# Recognition of a HEPN domain protein by an antibody Fv

The surface that the antibody covered on its target, a HEPN domain-containing protein from Alphaproteobacteria, consisted of helices and adjoining loops, with aromatic side chains set among acidic ones. All structures and effects on binding described here were computed rather than measured.

Target sequence: MSIFEDREDALYEDFLHDPDTRLIAPPADSDRGVEFHFSGEWRECRIWEGYLDSSLILLKVAVEEFPRMNQLIFPALFNLRHGMEVALKWHIRYAGGSIPKRAGHDLSVLIEAFRQTAEGLDEAETYISETMLSNISELAQIDPRAVAFRYASEIDGSPIEIMPEIWDITRLYFATSTLAVCFDDLSNLIERSWQSNA

Starting Fv: VH: EVQLVESGGGLVQPGGSLRLSCAASGFTGKPPTAHWVRQAPGKGLEWVAYISVNFGEISYADSVKGRFTISADTSKNTAYLQMNSLRAEDTAVYYCARHKLLRISRYRSILVPVIAYWGQGTLVTVSS VL: DIQMTQSPSSLSASVGDRVTITCRASQSIKFDLAWYQQKPGKAPKLLIYSADDLLSGVPSRFSGSRSGTDFTLTISSLQPEDFATYYCQQNLKLPYTFGQGTKVEIK

Computed backbone of the complex, before any changes:
């Protein structure tokens, strides 16, 4: 049986009525323990890998479980945008470039920093980078402040508008999957650029 | 072809100092990471130190913390280990090492750094 | 620190034998384990990463497996060039730690 049991189980009621209930506990099964404290550069790598992959998982579920589409699209797009941001930051640093302090969450600034960093890469990096960066730039123009998929309203209470109003989820899934592959290829390209010797 | 060549080993008295170098060939540009791993005569492998130049990360084994300093000179593709206050238990062959990015076959979207490139080592002997 | 306990410390075997070496982690390292081969006077050589992924160029007689915190390196038919010392290493987090080694000897 799966460990993912129905909420109707008796254990659910017992959990709710336990006054010592805690969100965080040491693992009873060591394989069910999550470890946070490993090398900082590789934690960040797991983070962008995880956000991009979780976006794909959510998009797939949204297509397969059609009534959930409007529910899942917002966290899927948030995870995509955050994944793109962290992936750009990580790859800039991995390639030896610098992230401008003014960047924050600004994908346009990160795209430019990456272009400057990529000028030193030899193989087809212009093609791979341009395809990848064009897709990232498209999302950056739709959500320049990193808020559109997290909130329904601006601070002043007015609705956040997303344009165009209707997107093709199948195209989005394909493009997101392609982007994840592009970032993996970029990681390998950067490593190969260090091993050039005749 | 990546090649790592250590140098700077030798005989030194307790309390003395040595500086080990690890010259890399087959790289263009900065060495992105470096490890030092040592092996005492007839003993197993012990990780000593790590530097990630691009992420500004440095780490040491507890046994050497405060006495050893890892650094890198990106213009020379060379990593260094400055060893001060040497003790008899520091006697070992010192290897420099570098990771290779590998994909987990089970999960192709996961990249792991695995130590794969090793120098031939340089012997440090600490005795009176 | 994550301790890696390797067994046996040494073994004697003949060419053609099946050899099994085990390594136990003191806590879960999931699949973040590598196996190295070291011959006298030489640097270690990576054989297997992520517990069961064979590095390109390593002979297919080498394989790795995981059961919980127990990891196994298997040489299906020992060859003359396989007499060496073998180390496991966890690479989940720093400090990286090695098992104490298993020396595989002729006869």
């Amino acid at each position: 049986m799966s460990i993912f049991e129905d909420r109707e189980d008796a254990l659910y009621e017992d959990f709710l009525h336990d006054p010592d209930t805690r969100l965080i506990a040491p693992p009873a099964d060591s394989d069910r323990g999550v470890e946070f404290h490993f090398s900082g550069e590789w934690r960040e790598c797991r983070i962008w890998e995880g956000y991009l992959d979780s976006s794909l998982i959510l998009l797939k579920v949204a297509v397969e479980e059609f009534p959930r589409m409007n529910q899942l699209i917002f966290p899927a797009l948030f995870n995509l945008r955050h994944g793109m941001e962290v992936a750009l930051k990580w790859h800039i640093r991995y390639a030896g470039g610098s992230i401008p302090k003014r960047a924050g969450h600004d994908l346009s600034v990160l795209i430019e920093a990456f272009r400057q960093t990529a000028e030193g890469l030899d193989e087809a990096e212009t093609y791979i980078s341009e395809t990848m960066l064009s897709n990232i730039s498209e999302l950056a123009q739709i959500d320049p402040r990193a808020v559109a998929f997290r909130y329904a309203s601006e601070i002043d209470g007015s609705p956040i508008e997303i344009m165009p109003e209707i997107w093709d989820i199948t195209r989005l899934y394909f493009a997101t999957s392609t982007l994840a592959v592009c970032f993996d290829d970029l990681s390998n390209l950067i490593e190969r650029s260090w091993q050039s010797n005749a | 072809e990546v090649q790592l060549v250590e140098s700077g080993g030798g005989l030194v008295q307790p309390g003395g100092s040595l500086r080990l170098s690890c010259a890399a060939s087959g790289f263009t540009g900065k060495p992105p990471t470096a490890h030092w791993v040592r092996q005492a005569p007839g003993k197993g492998l012990e990780w000593v130190a790590y530097i990630s130049v691009n992420f500004g990360e440095i780490s040491y084994a507890d046994s050497v913390k405060g006495r050893f300093t890892i650094s890198a000179d990106t213009s020379k593709n060379t990593a260094y280990l400055q060893m001060n206050s040497l003790r008899a238990e520091d006697t070992a062959v010192y290897y420099c090492a570098r990771h290779k990015l590998l994909r987990i076959s089970r999960y192709r979207s996961i990249l792991v750094p695995v130590i794969a490139y090793w120098g031939q080592g340089t012997l440090v002997t600490v005795s009176s | 620190d994550i301790q890696m306990t390797q067994s046996p410390s040494s073994l004697s075997a003949s060419v053609g034998d099946r050899v099994t070496i085990t390594c136990r982690a003191s806590q879960s390292i999931k699949f973040d384990l590598a196996w190295y081969q070291q011959k006298p006077g030489k640097a270690p050589k990576l054989l297997i990463y992520s517990a069961d992924d064979l590095l390109s160029g390593v002979p297919s007689r080498f394989s790795g497996s995981r059961s919980g915190t127990d990891f196994t390196l298997t040489i299906s038919s020992l060859q003359p060039e396989d007499f060496a010392t073998y180390y496991c290493q966890q690479n989940l987090k720093l400090p990286y730690t090695f098992g104490q080694g298993t020396k595989v000897e002729i006869k």

The prefixes H: and L: mark the antibody's heavy and light chains, and unprefixed residues belong to the target. Numbering is sequential along each chain. Each variant was made from, and compared with, the incumbent, the best design up to that point.

## The aromatic patch and its surroundings

H:F55→E + H:L101→W was predicted to be severely damaging. In the starting design, H:F55 lay against E41, W90, R93 and Y94, and H:L101 against W42, Y94 and E191. The variant could not be placed reliably on the target, so its contacts offered no explanation. A charge replacing an aromatic ring, or crowding by tryptophan, could have been responsible.

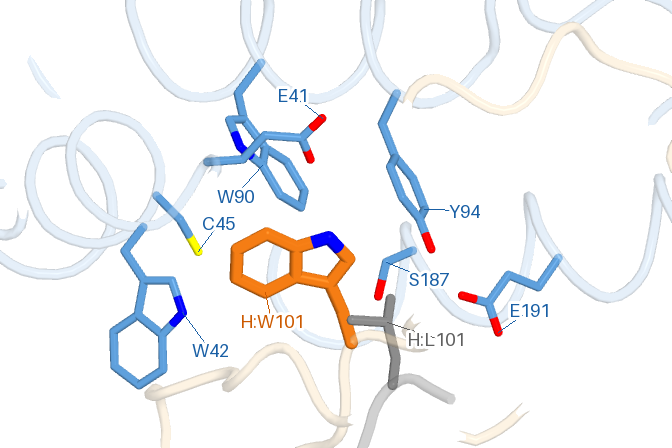
H:L101→W is shown with W42, W90, Y94 and E191, with the old side chain gray, the new one orange and target residues blue. In every panel, a dashed line is a polar contact in that particular model; a bond that most other predictions lack is treated as absent in the text.

L:Q27→N was predicted to be neutral. The glutamine, in CDR-L1, only grazed E35, and the shorter asparagine made no lasting contact, suggesting that there had been little to lose.

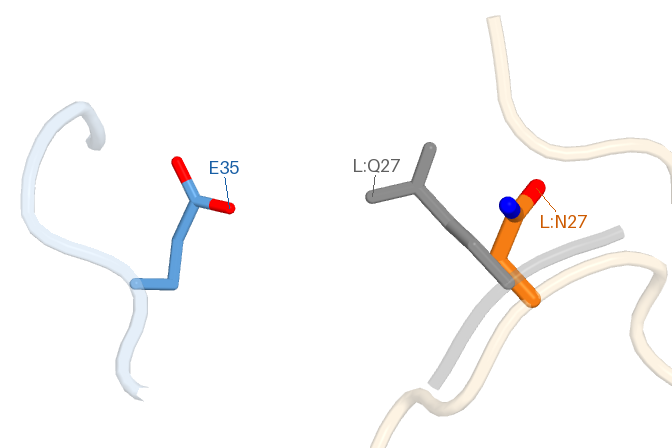
L:Q27→N is shown beside target residue E35.

L:S28→T came out level in the prediction. Serine had rested against S30 and hydrogen-bonded to D31, whereas threonine stayed against S30 and bonded to its backbone. Nearby, L:K30 traded packing against D31 for a hydrogen bond to that residue's backbone. The exchanges apparently balanced.

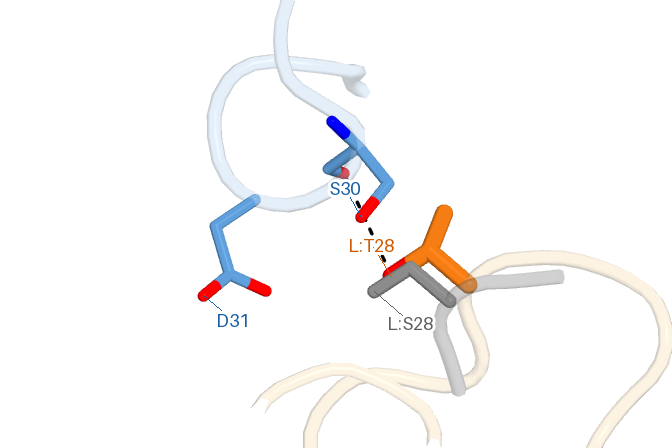
L:S28→T is shown with target residues S30 and D31.

H:R108→S, in CDR-H3, was predicted to be tolerated, with no clear change. Both side chains merely brushed D184, so the arginine's charge seemed to contribute little despite its acidic neighbor. The starting design remained the incumbent.

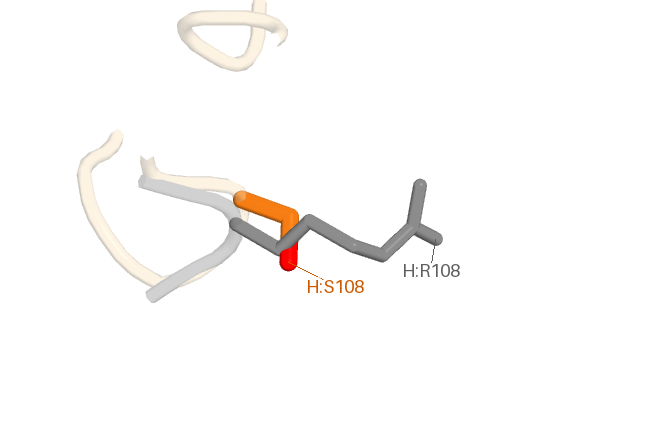
H:R108→S is shown with no target residue near enough to be drawn.

## CDR-H2 and the neighboring CDR-H1

H:S52→R + H:N54→Y was predicted to strengthen binding and became the incumbent. Serine had hydrogen-bonded to E41, whereas arginine lay against W42 and formed a salt bridge with E44. Its long side chain and flat, charged tip suit a site offering both an aromatic ring and a carboxylate. Tyrosine kept the asparagine's contact with G96 but lost its hydrogen bond to the Y94 backbone.

H:T33 and H:H99 also settled against W42, while some packing elsewhere disappeared, including that of H:F55 with E41. This variant alone could not divide the credit between the substitutions.

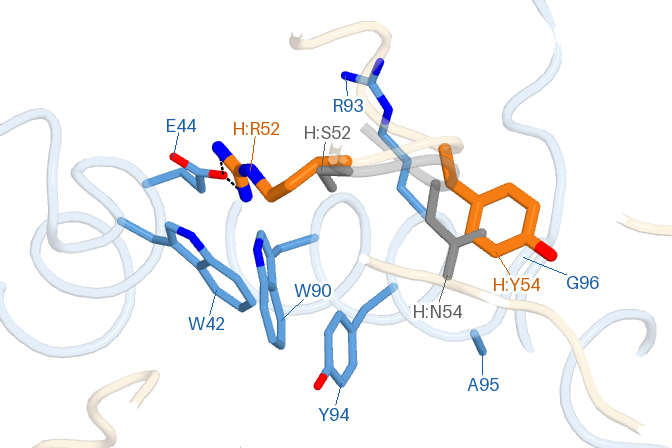
H:S52→R + H:N54→Y is shown with target residues including W42, E44, Y94 and G96.

H:P32→K + H:Y54→N came out behind in the prediction. Lysine preserved the proline's contact with W194, and the restored asparagine bonded to the R93 backbone instead of resting on G96. H:T33 left W42, and the H:L101 backbone lost a hydrogen bond to E191. Losing either the proline's rigidity or the tyrosine's surface might have unsettled the neighboring loops.

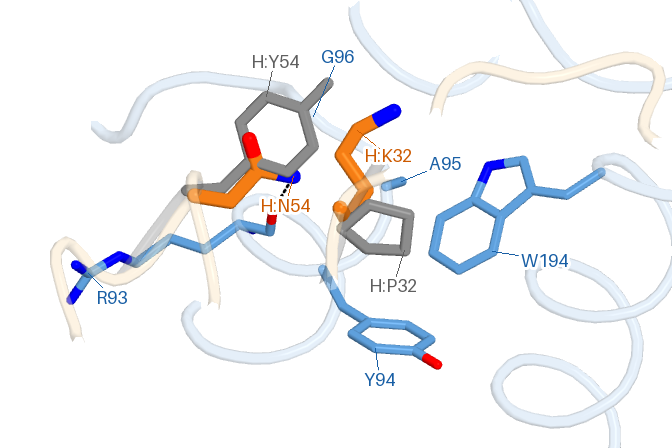
H:P32→K + H:Y54→N is shown with target residues including R93, G96 and W194.

## The acidic helices and the adjoining loop

H:L111→H, in CDR-H3, was predicted to be beneficial and was carried forward. Leucine had engaged R46 and E49 only through its own backbone. Histidine retained those hydrogen bonds, fitted against W48 and D184, and added bonds to E49 and the D184 backbone. Its ring, able both to pack and to hydrogen-bond, probably suited this partly polar site better than a hydrocarbon.

Elsewhere, H:R103 and the H:L101 backbone gained hydrogen bonds to N188, and H:G29 formed a main-chain bond with W194, although H:L101 stopped packing against E191.

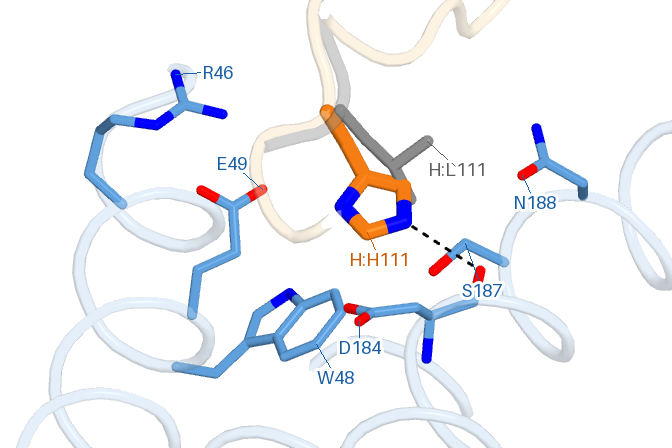
H:L111→H is shown with target residues including R46, W48, E49 and D184.

H:R52→G + L:L92→I was predicted to weaken binding. Glycine gave up the arginine's W42 packing and E44 salt bridge and scarcely reached E41. In CDR-L3, leucine had leaned on F38 and shared a main-chain hydrogen bond with S39, but isoleucine only skimmed F38. Both sites lost interactions, so neither could be blamed alone.

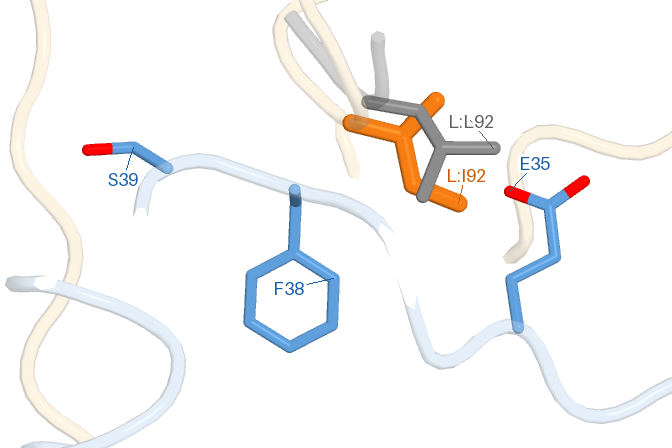
L:L92→I is shown with target residues E35, F38 and S39.

H:I110→M fell far behind in the prediction. Isoleucine had hardly touched R46 and E49, while methionine packed against R46. However, the recently acquired hydrogen bonds from H:L101 and H:R103 to N188, and from H:G29 to W194, vanished. The branched isoleucine may have supported the shape of CDR-H3, a role that its sparse target contacts would not reveal.

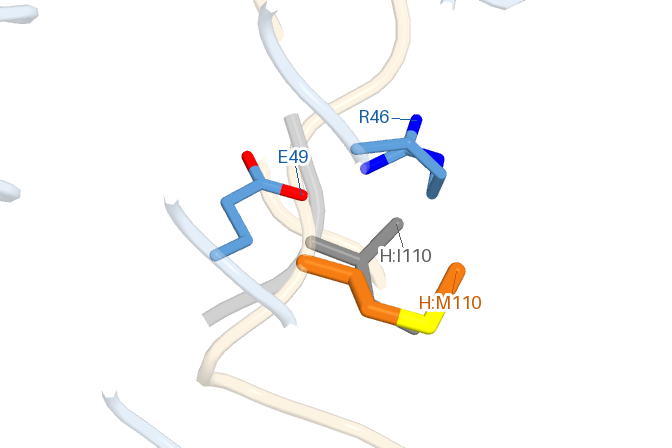
H:I110→M is shown beside target residues R46 and E49.

## The surface around W42

H:L101→I was predicted to be deleterious. In the incumbent, leucine nestled against W42, Y94 and S187, with its backbone bonded to N188 and E191. Isoleucine kept most of this but packed against E191 in place of S187. H:G29 lost its bond with W194, and H:E57 approached the like-charged E41. Moving the side chain's branch point apparently sufficed to disturb the fit.

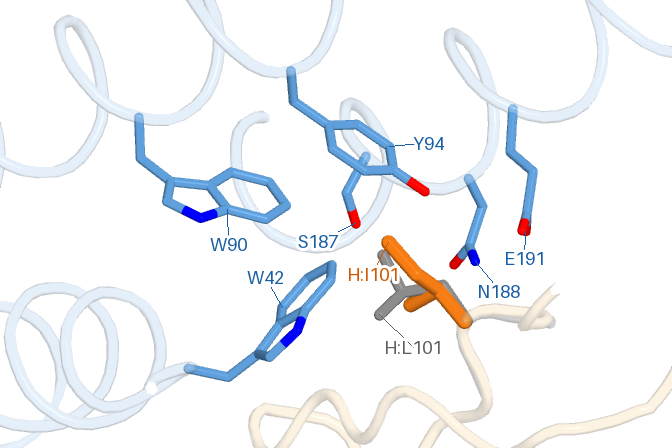
H:L101→I is shown with target residues including W42, Y94, S187 and E191.

H:L101→K + H:S109→N was predicted to weaken binding greatly. Lysine still met W42 and hydrogen-bonded to S187, but lost the Y94 contact and the backbone bonds to N188 and E191. Asparagine replaced the serine's hydrogen bond to D53 with glancing contacts. H:R52 also left W42, and H:H99 lost its bond to Y94. Partly burying a charge may have been costly, though either substitution could have contributed.

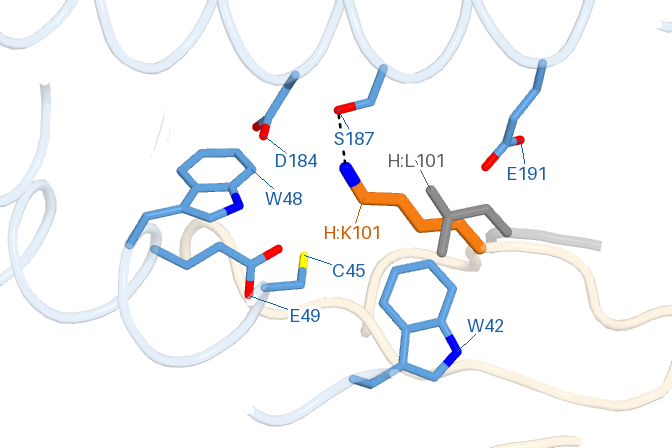
H:L101→K is shown with target residues including W42, S187 and E191.

H:G26→Q + H:L101→F came out far behind in the prediction. In CDR-H1, glutamine preserved the glycine's main-chain bond with S196. Phenylalanine kept W42 and S187 and reached C45 and W90, but gave up Y94 and the leucine's backbone bonds. H:R103 lost contacts with D184 and N188, and H:S109 its bond to D53. The pattern suggested that the larger ring displaced CDR-H3, although an effect of replacing glycine could not be excluded.

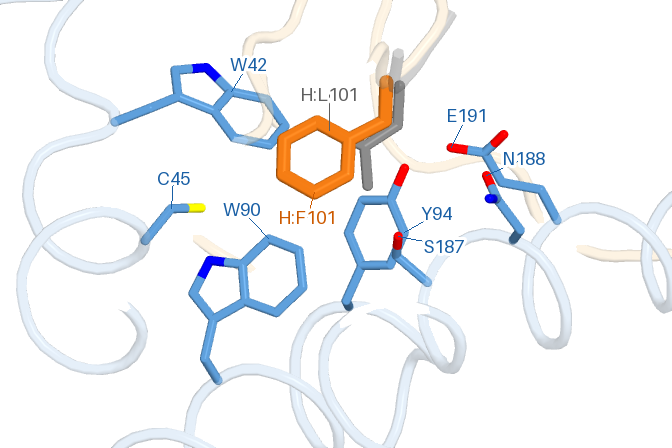
H:L101→F is shown with target residues including W42, C45, W90 and S187.

H:R52→Q was predicted to be damaging. Glutamine rested against E41 and reproduced neither the W42 packing nor the E44 salt bridge. H:Y50 and H:F55 regained contacts with E41, but H:E57 drew near that same negative charge, and H:H99 stopped packing against W42 and Y94. As a lone substitution, it showed that the prediction favored arginine here, plausibly for its reach and charge.

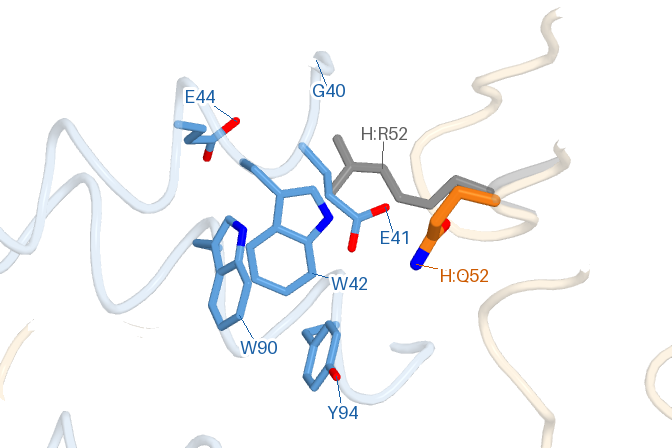
H:R52→Q is shown with target residues including E41, W42 and E44.

For H:L101→V + L:N91→K, the prediction was weaker binding. Valine contacted W42, Y94 and E191 but no longer S187, and both its backbone and H:R103 lost their bonds to N188. In CDR-L3, lysine formed a main-chain bond with G40, where asparagine had made no stable contact. H:R103 also gained a salt bridge with D184. Valine may have underfilled the leucine's site, but its effect was not separated from the lysine's.

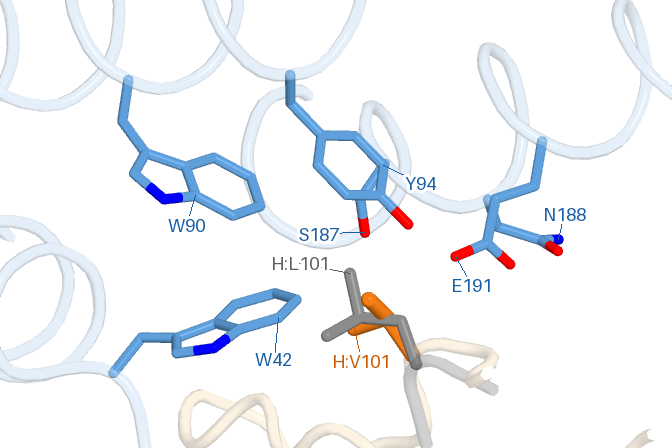
H:L101→V is shown with target residues including W42, Y94, N188 and E191.

## The rim near D53

H:S109→H was predicted to be deleterious. Histidine exchanged the serine's hydrogen bond to D53 for one to D184 and packed against A180 and D184. H:R103 gained a salt bridge with D184, and H:H111 new packing against E49. These gains left the outcome poorly explained, though the D53 bond or the serine's small size may have mattered more.

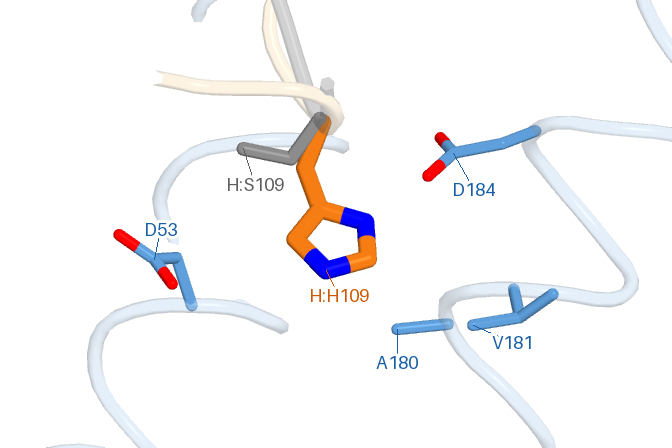
H:S109→H is shown with target residues D53, A180, V181 and D184.

## The interface as a whole

The best design carried H:S52→R + H:N54→Y + H:L111→H. It came out far ahead of the starting Fv in the prediction, with a confidently modelled interface.

Final Fv: VH: EVQLVESGGGLVQPGGSLRLSCAASGFTGKPPTAHWVRQAPGKGLEWVAYIRVYFGEISYADSVKGRFTISADTSKNTAYLQMNSLRAEDTAVYYCARHKLLRISRYRSIHVPVIAYWGQGTLVTVSS VL: DIQMTQSPSSLSASVGDRVTITCRASQSIKFDLAWYQQKPGKAPKLLIYSADDLLSGVPSRFSGSRSGTDFTLTISSLQPEDFATYYCQQNLKLPYTFGQGTKVEIK

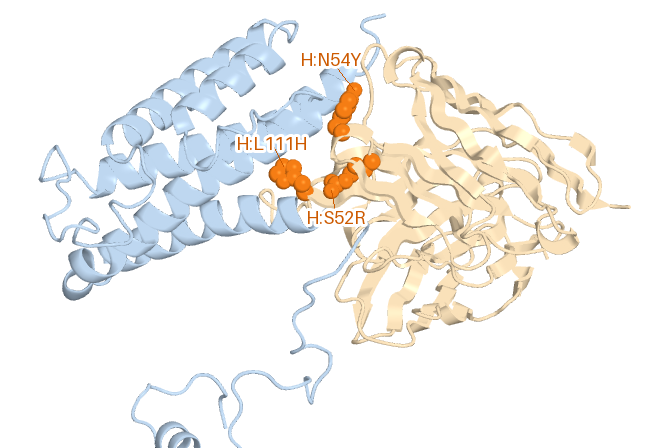
The whole final complex is shown with the target pale blue, the binder pale orange and the side chains that differ from the start as orange spheres.

The predictions favored a binder that fitted closely around W42 and Y94 and paired with the surrounding acids. This meant leucine at H:101, a long cationic arginine at H:52 spanning W42 and E44, and a polar histidine ring at H:111 among W48, E49 and D184. A small hydrogen-bonding serine was preferred at H:109, facing D53, and isoleucine over methionine at H:110. Aromatic H:Y54 and H:F55, the salt bridges of H:R103, L:R66 and L:K93, and CDR-H1 contacts around W194 supported the modelled interface, though none was tested in isolation.

The predictions disfavored replacing H:R52 with the shorter, uncharged residues tried, as well as every variant that made H:101 larger, smaller, charged or differently branched, although only isoleucine was tested alone there. Substitutions at L:27, L:28 and H:108 made little difference. New contacts were generally favored only when the existing hydrogen bonds of CDR-H3 survived.